# Nanobody design against a SWIM-type domain-containing protein

The target was a SWIM-type domain-containing protein from Pyrodictiaceae: MSVVEQLVKTAKRSTISAIRILNQDRILYMKLVSTNIVSAMVRGDSGSTYKVIVDIRRGCYYCTCPANIRGRLCKHVIAVIIALERRYGVVVRPKPPSSLASSE

The starting nanobody, numbered sequentially along its chain, was: QVQLVESGGGLVQAGGSLRLSCGASGTIDIIYEMGWYRQASGKQRELVASIDVFGRTDYADSVKGRFTISRDNAKNTVYLQMNSLKPEDTAVYYCKATLIEDYGLRDYWGQGTQVTVSS

Predicted complex (target, then binder):
């Protein structure tokens, strides 16, 4: 099952928004900064830019946008995850927004 | 250029507590990880505790349950709460920060702060 198919089941609105981000070419860059760490910059709807960090092996994520700061799996992270699969065949299984390992 | 400034070290009786702080300043994009290392006289520098941008922590076995690392991403600051201190915890404590830069990760170190635990 592709990561998009999984995300549509668990985060439909954010996944639809992430696909729009991809279709509008709003990932400004996406690059590997260490063995399993991807750094990306995504332009938001208002023109603001947000930094996205993903651990591709563990499925941890971080975004500077307000939604991710509140602990949500935001459309910017989802867009990067989808782009990783589509462009490089890299499958990331993001942890749930209230990750069991760090939700205590 | 990035500077790390440690504070909170000092002399304390065994069983006591100290709180270390390390603030990062300068041209900073995103700090991937911050942590504390220590070096006792005649020994190699060792990890004490670290915390990454995702909130994941790592602790040396010798400090688990006694030390707690925390991080304020907005202030680029890391804290180490050290409880139930032992003479064996005596060392120079160094702050380390690993920054995400345009093409990789880069490590920065503080100058260190002395912690002395007397029996």
């Amino acid at each position: 099952m592709s990561v998009v198919e999984q995300l549509v089941k668990t985060a439909k609105r954010s996944t639809i928004s992430a696909i729009r981000i991809l279709n509008q070419d709003r990932i400004l860059y996406m690059k590997l900064v260490s063995t399993n760490i991807v750094s990306a910059m995504v332009r938001g709807d208002s023109g603001s830019t947000y930094k996205v960090i993903v651990d591709i092996r563990r499925g941890c994520y971080y975004c500077t946008c307000p939604a991710n700061i509140r602990g949500r799996l935001c459309k910017h992270v989802i867009a990067v995850i989808i782009a990783l699969e589509r462009r490089y065949g890299v499958v990331v299984r993001p942890k749930p927004p209230s990750s069991l390992a760090s939700s205590e | 250029q990035v500077q790390l400034v440690e504070s909170g070290g000092g002399l304390v009786q065994a069983g006591g507590s100290l709180r270390l702080s390390c603030g990062a300043s300068g041209t900073i994009d995103i700090i991937y990880e911050m942590g504390w290392y220590r070096q006792a006289s005649g020994k190699q520098r060792e990890l004490v505790a670290s915390i990454d941008v995702f909130g994941r922590t790592d602790y040396a076995d010798s400090v688990k349950g006694r030390f707690t690392i925390s991080r304020d991403n907005a202030k680029n600051t890391v804290y180490l709460q050290m409880n139930s201190l032992k003479p064996e915890d005596t060392a120079v404590y160094y702050c380390k920060a690993t920054l995400i830069e345009d093409y990789g990760l880069r490590d920065y170190w503080g100058q260190g702060t002395q912690v002395t635990v007397s029996s």

All structures here were predicted, and every verdict on binding was computed from them rather than measured.

## CDR3 and CDR2 against the target's strands

In round 1, under I100L/Y103N, predicted affinity moved downward. Both positions lay in CDR3, where I100 had rested against the target's V33 and I53, while Y103 had no consistent partner. The mutant could not be placed reliably on the target, and the effect of reshaping one side chain could not be separated from that of removing the other's ring. The starting design remained the parent.

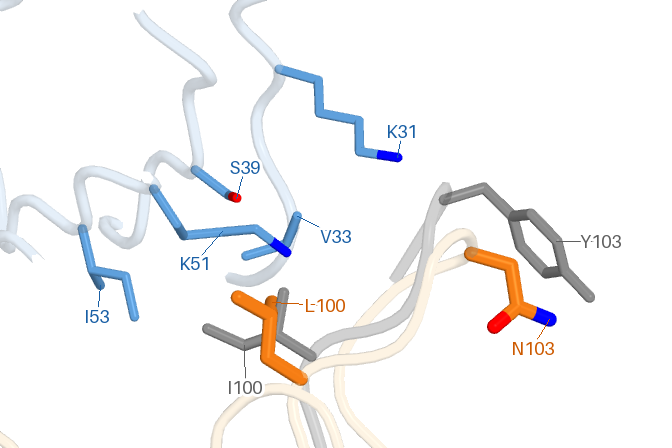
I100L/Y103N near the target's K31, V33 and I53, with old side chains gray, new ones orange and target residues blue. Dashes in these pictures mark polar contacts in a single prediction; the description keeps to bonds found in a majority of the models.

Round 2 changed the binder by F54L/E101Y, and a large impairment of predicted binding followed. F54, in CDR2, had lain against the target's I53, D55, C60, Y61 and Y62, whereas E101 in CDR3 only grazed V33. The mutant's placement was uncertain. Leucine may have covered that broad patch less well than a flat ring, though the new tyrosine could also have interfered.

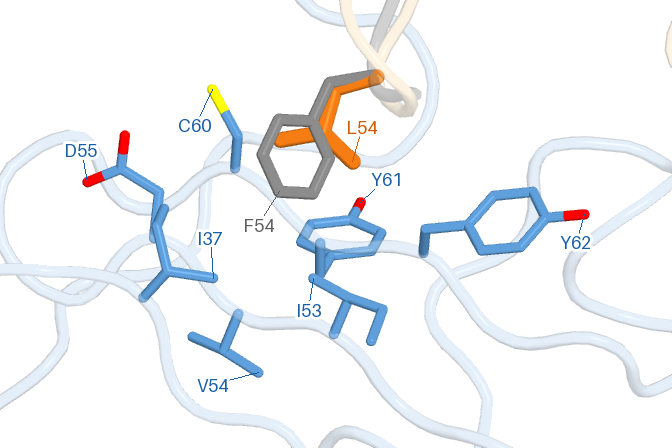
F54L laid onto the parent's pose, with the target's I53, D55, C60, Y61 and Y62.

Round 3 introduced F54Q/D102E. Relative to the parent, predicted affinity was lowered. Glutamine put a polar amide in place of the ring, and glutamate lengthened a CDR3 residue that had hydrogen-bonded to the target's K31 through backbone. No dependable binding mode emerged. Loss of the ring was again a plausible cause, but was not isolated.

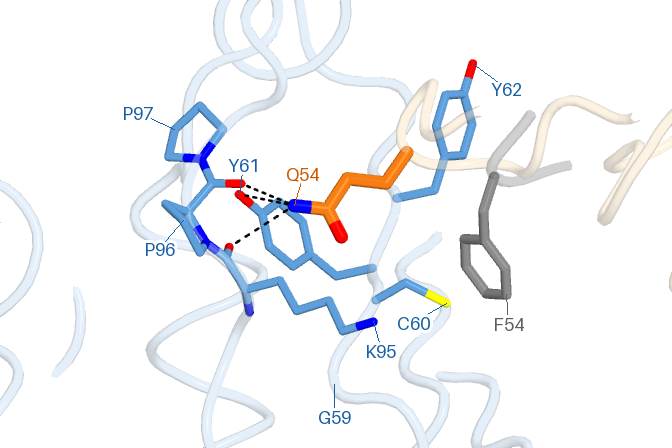
F54Q with the target's C60, Y61, Y62 and K95.

In round 4, the I100V/L105A mutant looked like a step backward in predicted binding. Both mutations trimmed nonpolar CDR3 side chains: I100 had met the target's V33 and I53, and L105 its S34. Without a trustworthy model of the complex, neither could be singled out, and the parent was unchanged.

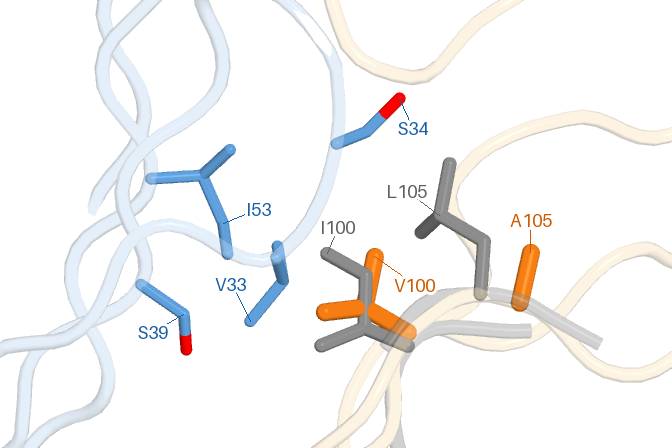
I100V/L105A with the target's V33, S34 and I53.

## CDR2 beside the target's R58

Under R56M/G104S in round 5, predicted affinity moved upward, and the mutant became the parent. R56 in CDR2 had formed a salt bridge with the target's D55 and touched C60, but also sat near the positive R58. Neutral methionine only brushed R58 and K95, while serine at CDR3 position 104 skimmed V33 as glycine had.

Elsewhere, the binder's D52 gained a salt bridge with R58 and its Y103 settled against the target's K31, while D102 lost its hydrogen bond. Relief of charge repulsion was a reasonable explanation, although the serine may have contributed.

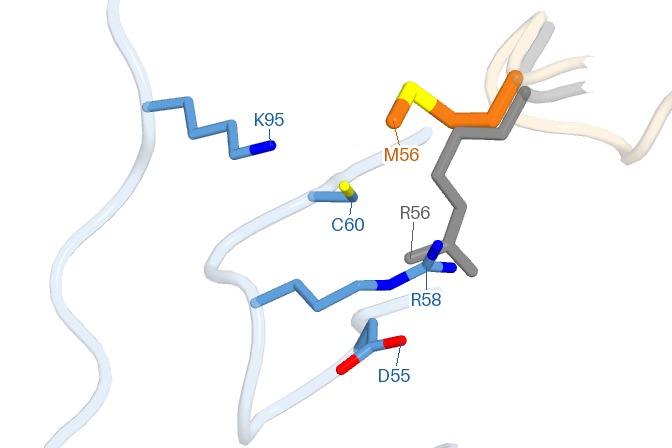
R56M with the target's D55, R58, C60 and K95.

Round 6 changed the binder by D52R alone, which impaired predicted binding. This reversed the charge of the CDR2 residue that had just paired with the target's R58. The complex could no longer be modelled with confidence, consistent with a bulky positive group being unwelcome beside an arginine.

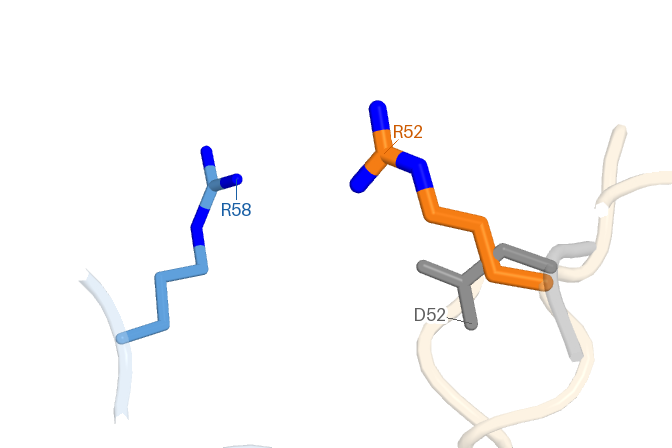
D52R with the target's R58.

## CDR1 and CDR3 around the target's K51 and K31

Round 7 brought D29E/I30L into CDR1. Predicted affinity fell far below the parent's. The binder's D29 had formed a salt bridge with the target's K51, and I30 had leaned on the same lysine. The mutant had no reliable placement, even though charge and hydrophobicity were preserved, which suggested that length or branching mattered here.

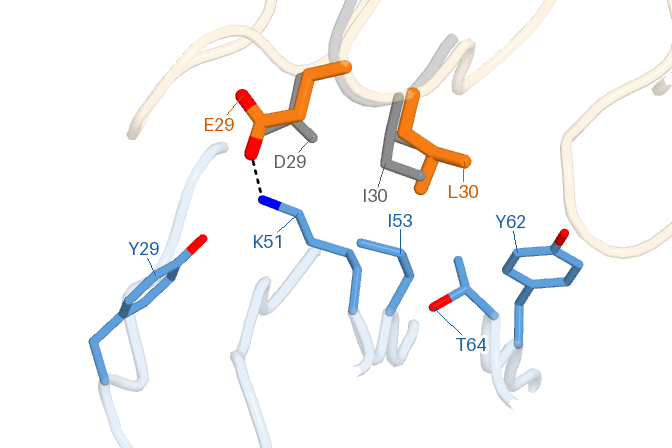
D29E/I30L with the target's Y29, K51 and I53.

In round 8, Y103F looked like an improvement in predicted binding and was carried forward. Both rings lay against the target's Y29 and K31, so the contacts did not explain the gain. Perhaps the hydroxyl had been partly shielded from water without a good hydrogen bond in return.

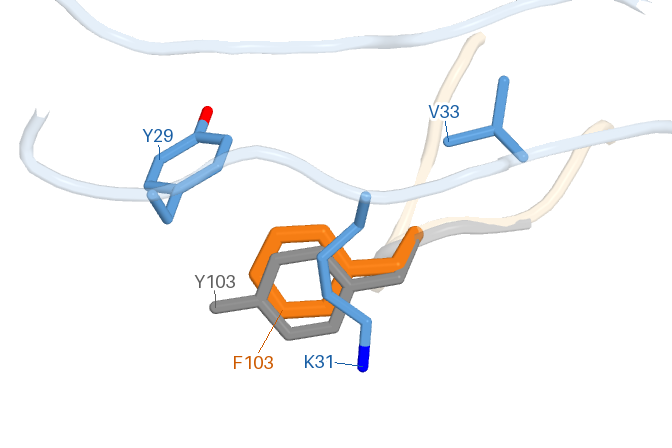
Y103F with the target's Y29, K31 and V33.

Under I30V in round 9, predicted affinity hardly moved. Valine kept the contact with the target's K51 and added one with I53, but the binder's L105 came away from S34. These shifts may have offset each other, and the parent kept its isoleucine.

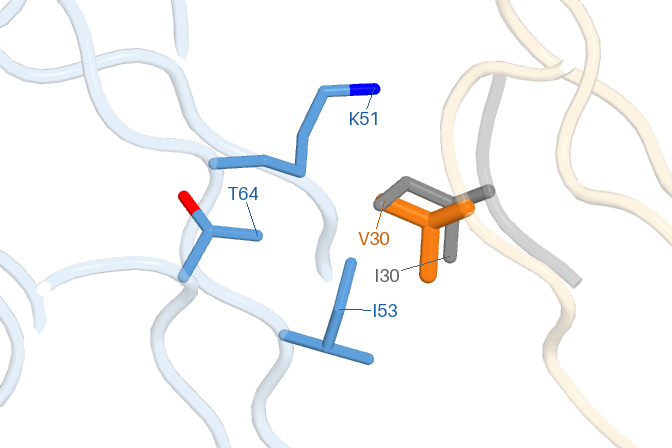
I30V with the target's K51, I53 and T64.

Round 10 changed the same position by I30F, and predicted binding was enhanced. Where isoleucine had met only the target's K51, the ring also reached I53 and Y62, and the binder's Y32 gained contact with that I53 too. The larger side chain probably covered more nonpolar surface on these strands. This mutant became the parent.

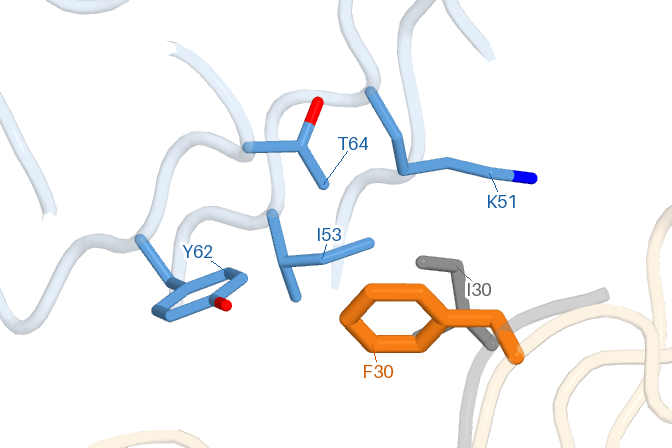
I30F with the target's K51, I53 and Y62.

Round 11 tested F103L, which lowered predicted affinity relative to the parent. Leucine still touched the target's Y29 and K31, so no partner was lost. A flat ring may simply have fitted better against a tyrosine and the hydrocarbon stem of a lysine.

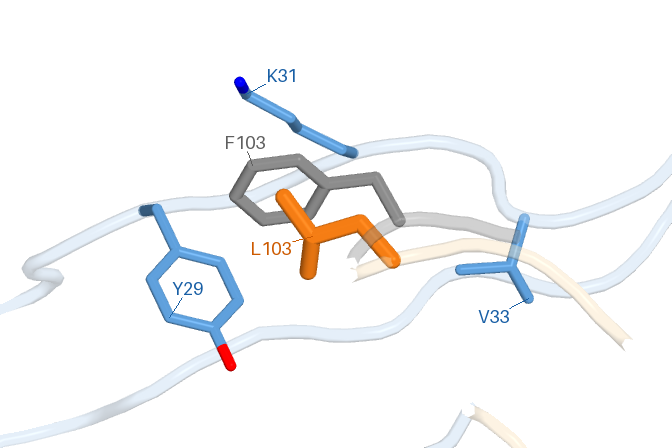
F103L with the target's Y29, K31 and V33.

In round 12, the F103Y mutant looked like a setback for predicted binding. The restored tyrosine kept the target's Y29 and K31 as neighbours, but the salt bridge from the binder's D29 to the target's K51 disappeared. The result agreed with round 8 on a different parent, and F103 stayed.

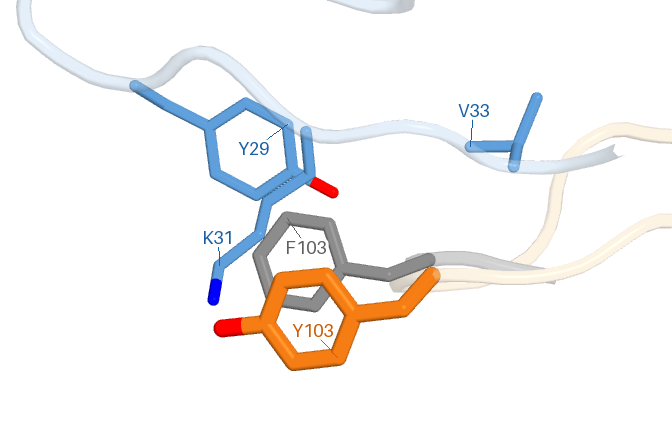
F103Y with the target's Y29, K31 and V33.

## CDR2 and CDR3 on either side of the target's I53

Under F54Y/I100L in round 13, predicted affinity dropped sharply. The binder's F54 had been nestled against the target's I53 to D55 and C60 to Y62, with I100 against V33 and I53. The mutant's position on the target was uncertain. An added hydroxyl might have crowded the ring's site, but I100L had also featured in round 1, so the cause stayed open.

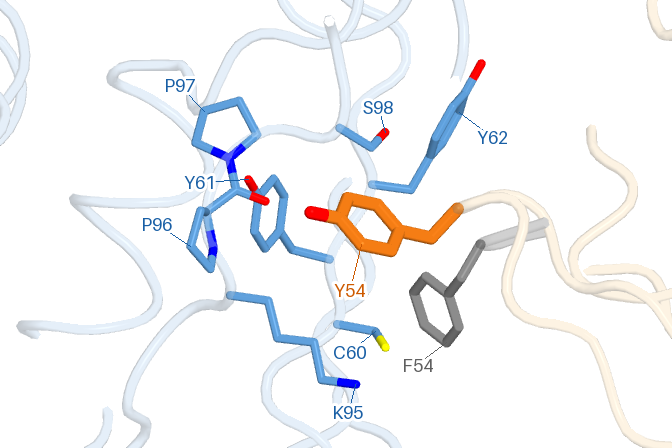
F54Y with the target's C60, Y61, Y62 and K95.

Round 14 applied D52R to the current parent, and this time the predicted impairment was large. The model placed the new arginine close to the target's R58, exchanging a salt bridge for neighbouring like charges. The link between the binder's D29 and the target's K51 was lost as well. This supported repulsion as an explanation for round 6.

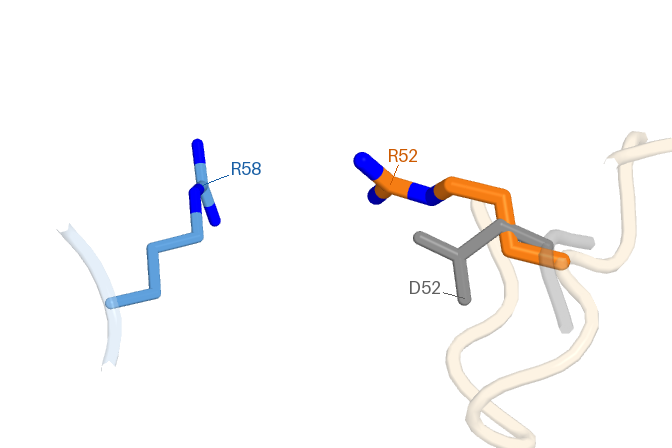
D52R with the target's R58.

Round 15 introduced D52N/I100S. Predicted affinity was raised, and the mutant became the parent. N52 gave up the salt bridge with the target's R58 and found no lasting partner, while S100 only grazed V33 and no longer reached the target's I53.

The surroundings rearranged, however. The binder's F30 left K51 and Y62 for V33 and S39, Y32 lost the target's I53, and L105 formed a hydrogen bond with V33, backbone to backbone. A small residue at 100 may have made room for F30 and let CDR3 approach the strand, although neither mutation was tested alone. Evidently the D52 salt bridge was dispensable in this setting.

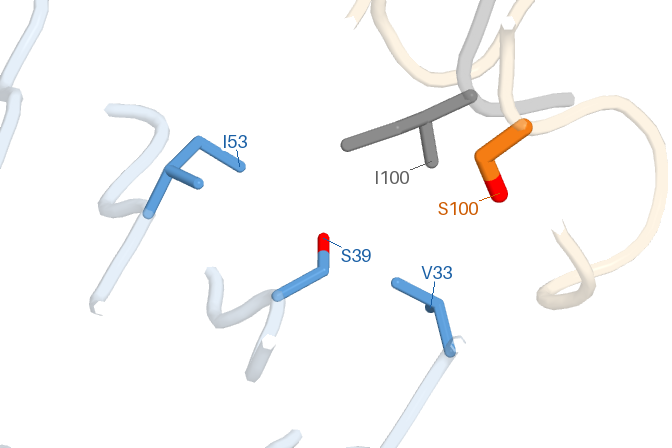
I100S with the target's V33, S39 and I53.

## CDR1 and CDR2 near the target's K51 and Y62

In round 16, D29E on its own looked like a long step backward in predicted binding. The binder's D29 had only lightly touched the target's K51 in this parent, so its contacts gave little warning. With glutamate, no credible arrangement of the complex was found. The short aspartate may have helped shape CDR1, and the same mutation could have accounted for round 7.

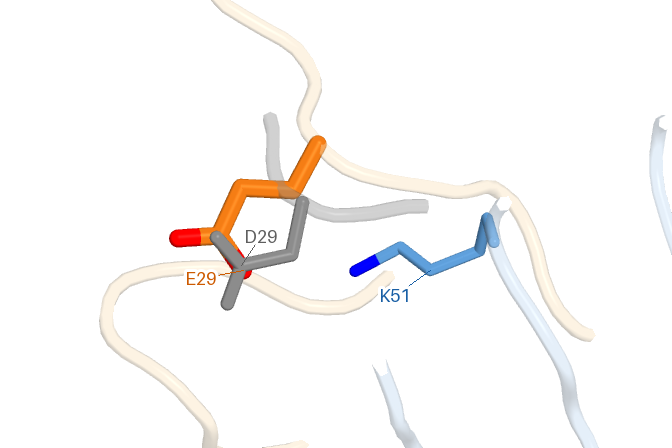
D29E with the target's K51.

Under D29Y/F30Y in round 17, predicted affinity moved steeply downward. A bulky ring replaced the small acid near the target's K51, and a hydroxyl was added to the ring that lay against V33, S39 and I53. The mutant could not be positioned with any certainty. Given round 16, losing aspartate might have been enough, so tyrosine at 30 could not be judged separately.

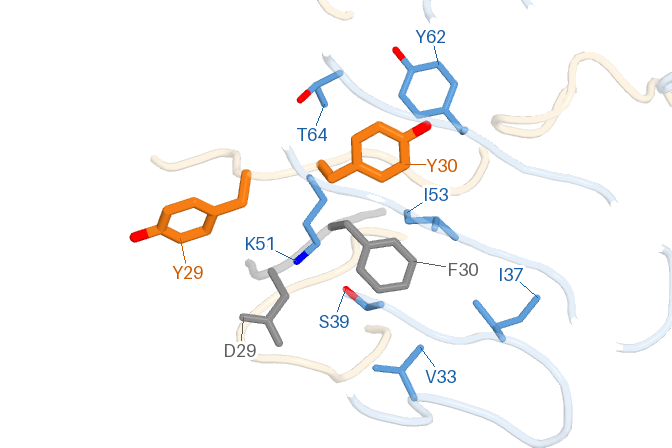
D29Y/F30Y with the target's V33, S39, K51 and I53.

Round 18 changed CDR2 by V53I/M56E. Predicted binding was enhanced, and both mutations were kept. The binder's new I53 retained valine's contact with the target's Y62 and also reached the target's own I53. E56 formed a salt bridge with R58, which methionine had merely brushed along with C60. Added nonpolar contact and complementary charge were both plausible contributors.

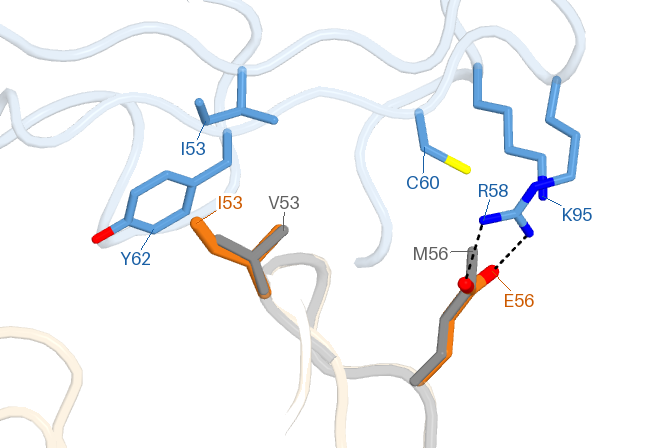
V53I/M56E with the target's I53, R58, C60 and Y62.

## What this target wants from a binder

The best design came from round 18 and carried I30F/D52N/V53I/R56E/I100S/Y103F/G104S. Its interface was modelled with confidence, and its predicted binding was far better than that of the starting nanobody.

Its sequence was: QVQLVESGGGLVQAGGSLRLSCGASGTIDFIYEMGWYRQASGKQRELVASINIFGETDYADSVKGRFTISRDNAKNTVYLQMNSLKPEDTAVYYCKATLSEDFSLRDYWGQGTQVTVSS

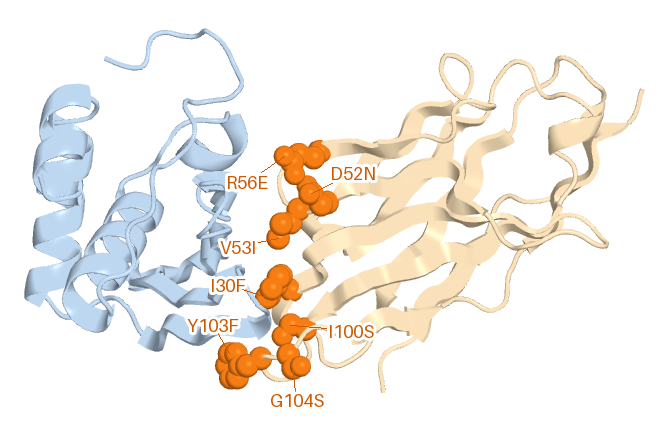
The whole final complex, with the target pale blue, the binder pale orange and side chains that differ from the start as orange spheres.

The predictions favored phenylalanine at three binder positions. F30 covered the target's V33, S39 and I53, F54 lay against I53, D55 and C60 to Y62, and F103 met Y29, K31 and V33. Single mutations supported the choices at 30 and 103. Every replacement of F54 fared worse, but each came with a second mutation. Around these rings, the binder's I53 touched the target's I53 and Y62, Y32 rested on I37, and L105 met S34 while hydrogen-bonding to the backbone of V33.

Among polar positions, the predictions favored a short acid at binder position 29, which in the final model paired with the target's K51 and hydrogen-bonded to its Y29 and S39. The binder's framework N73 added a hydrogen bond to the target's Y62. Facing the target's R58, neutral or acidic residues were preferred, ending with N52 and E56, and a small serine at 100 was favored in combination with N52.

The predictions argued against arginine near the target's R58, especially at binder position 52, against longer or bulkier residues at 29, and against leucine or tyrosine at 103. Even a single added methylene or hydroxyl could lower predicted affinity on this surface.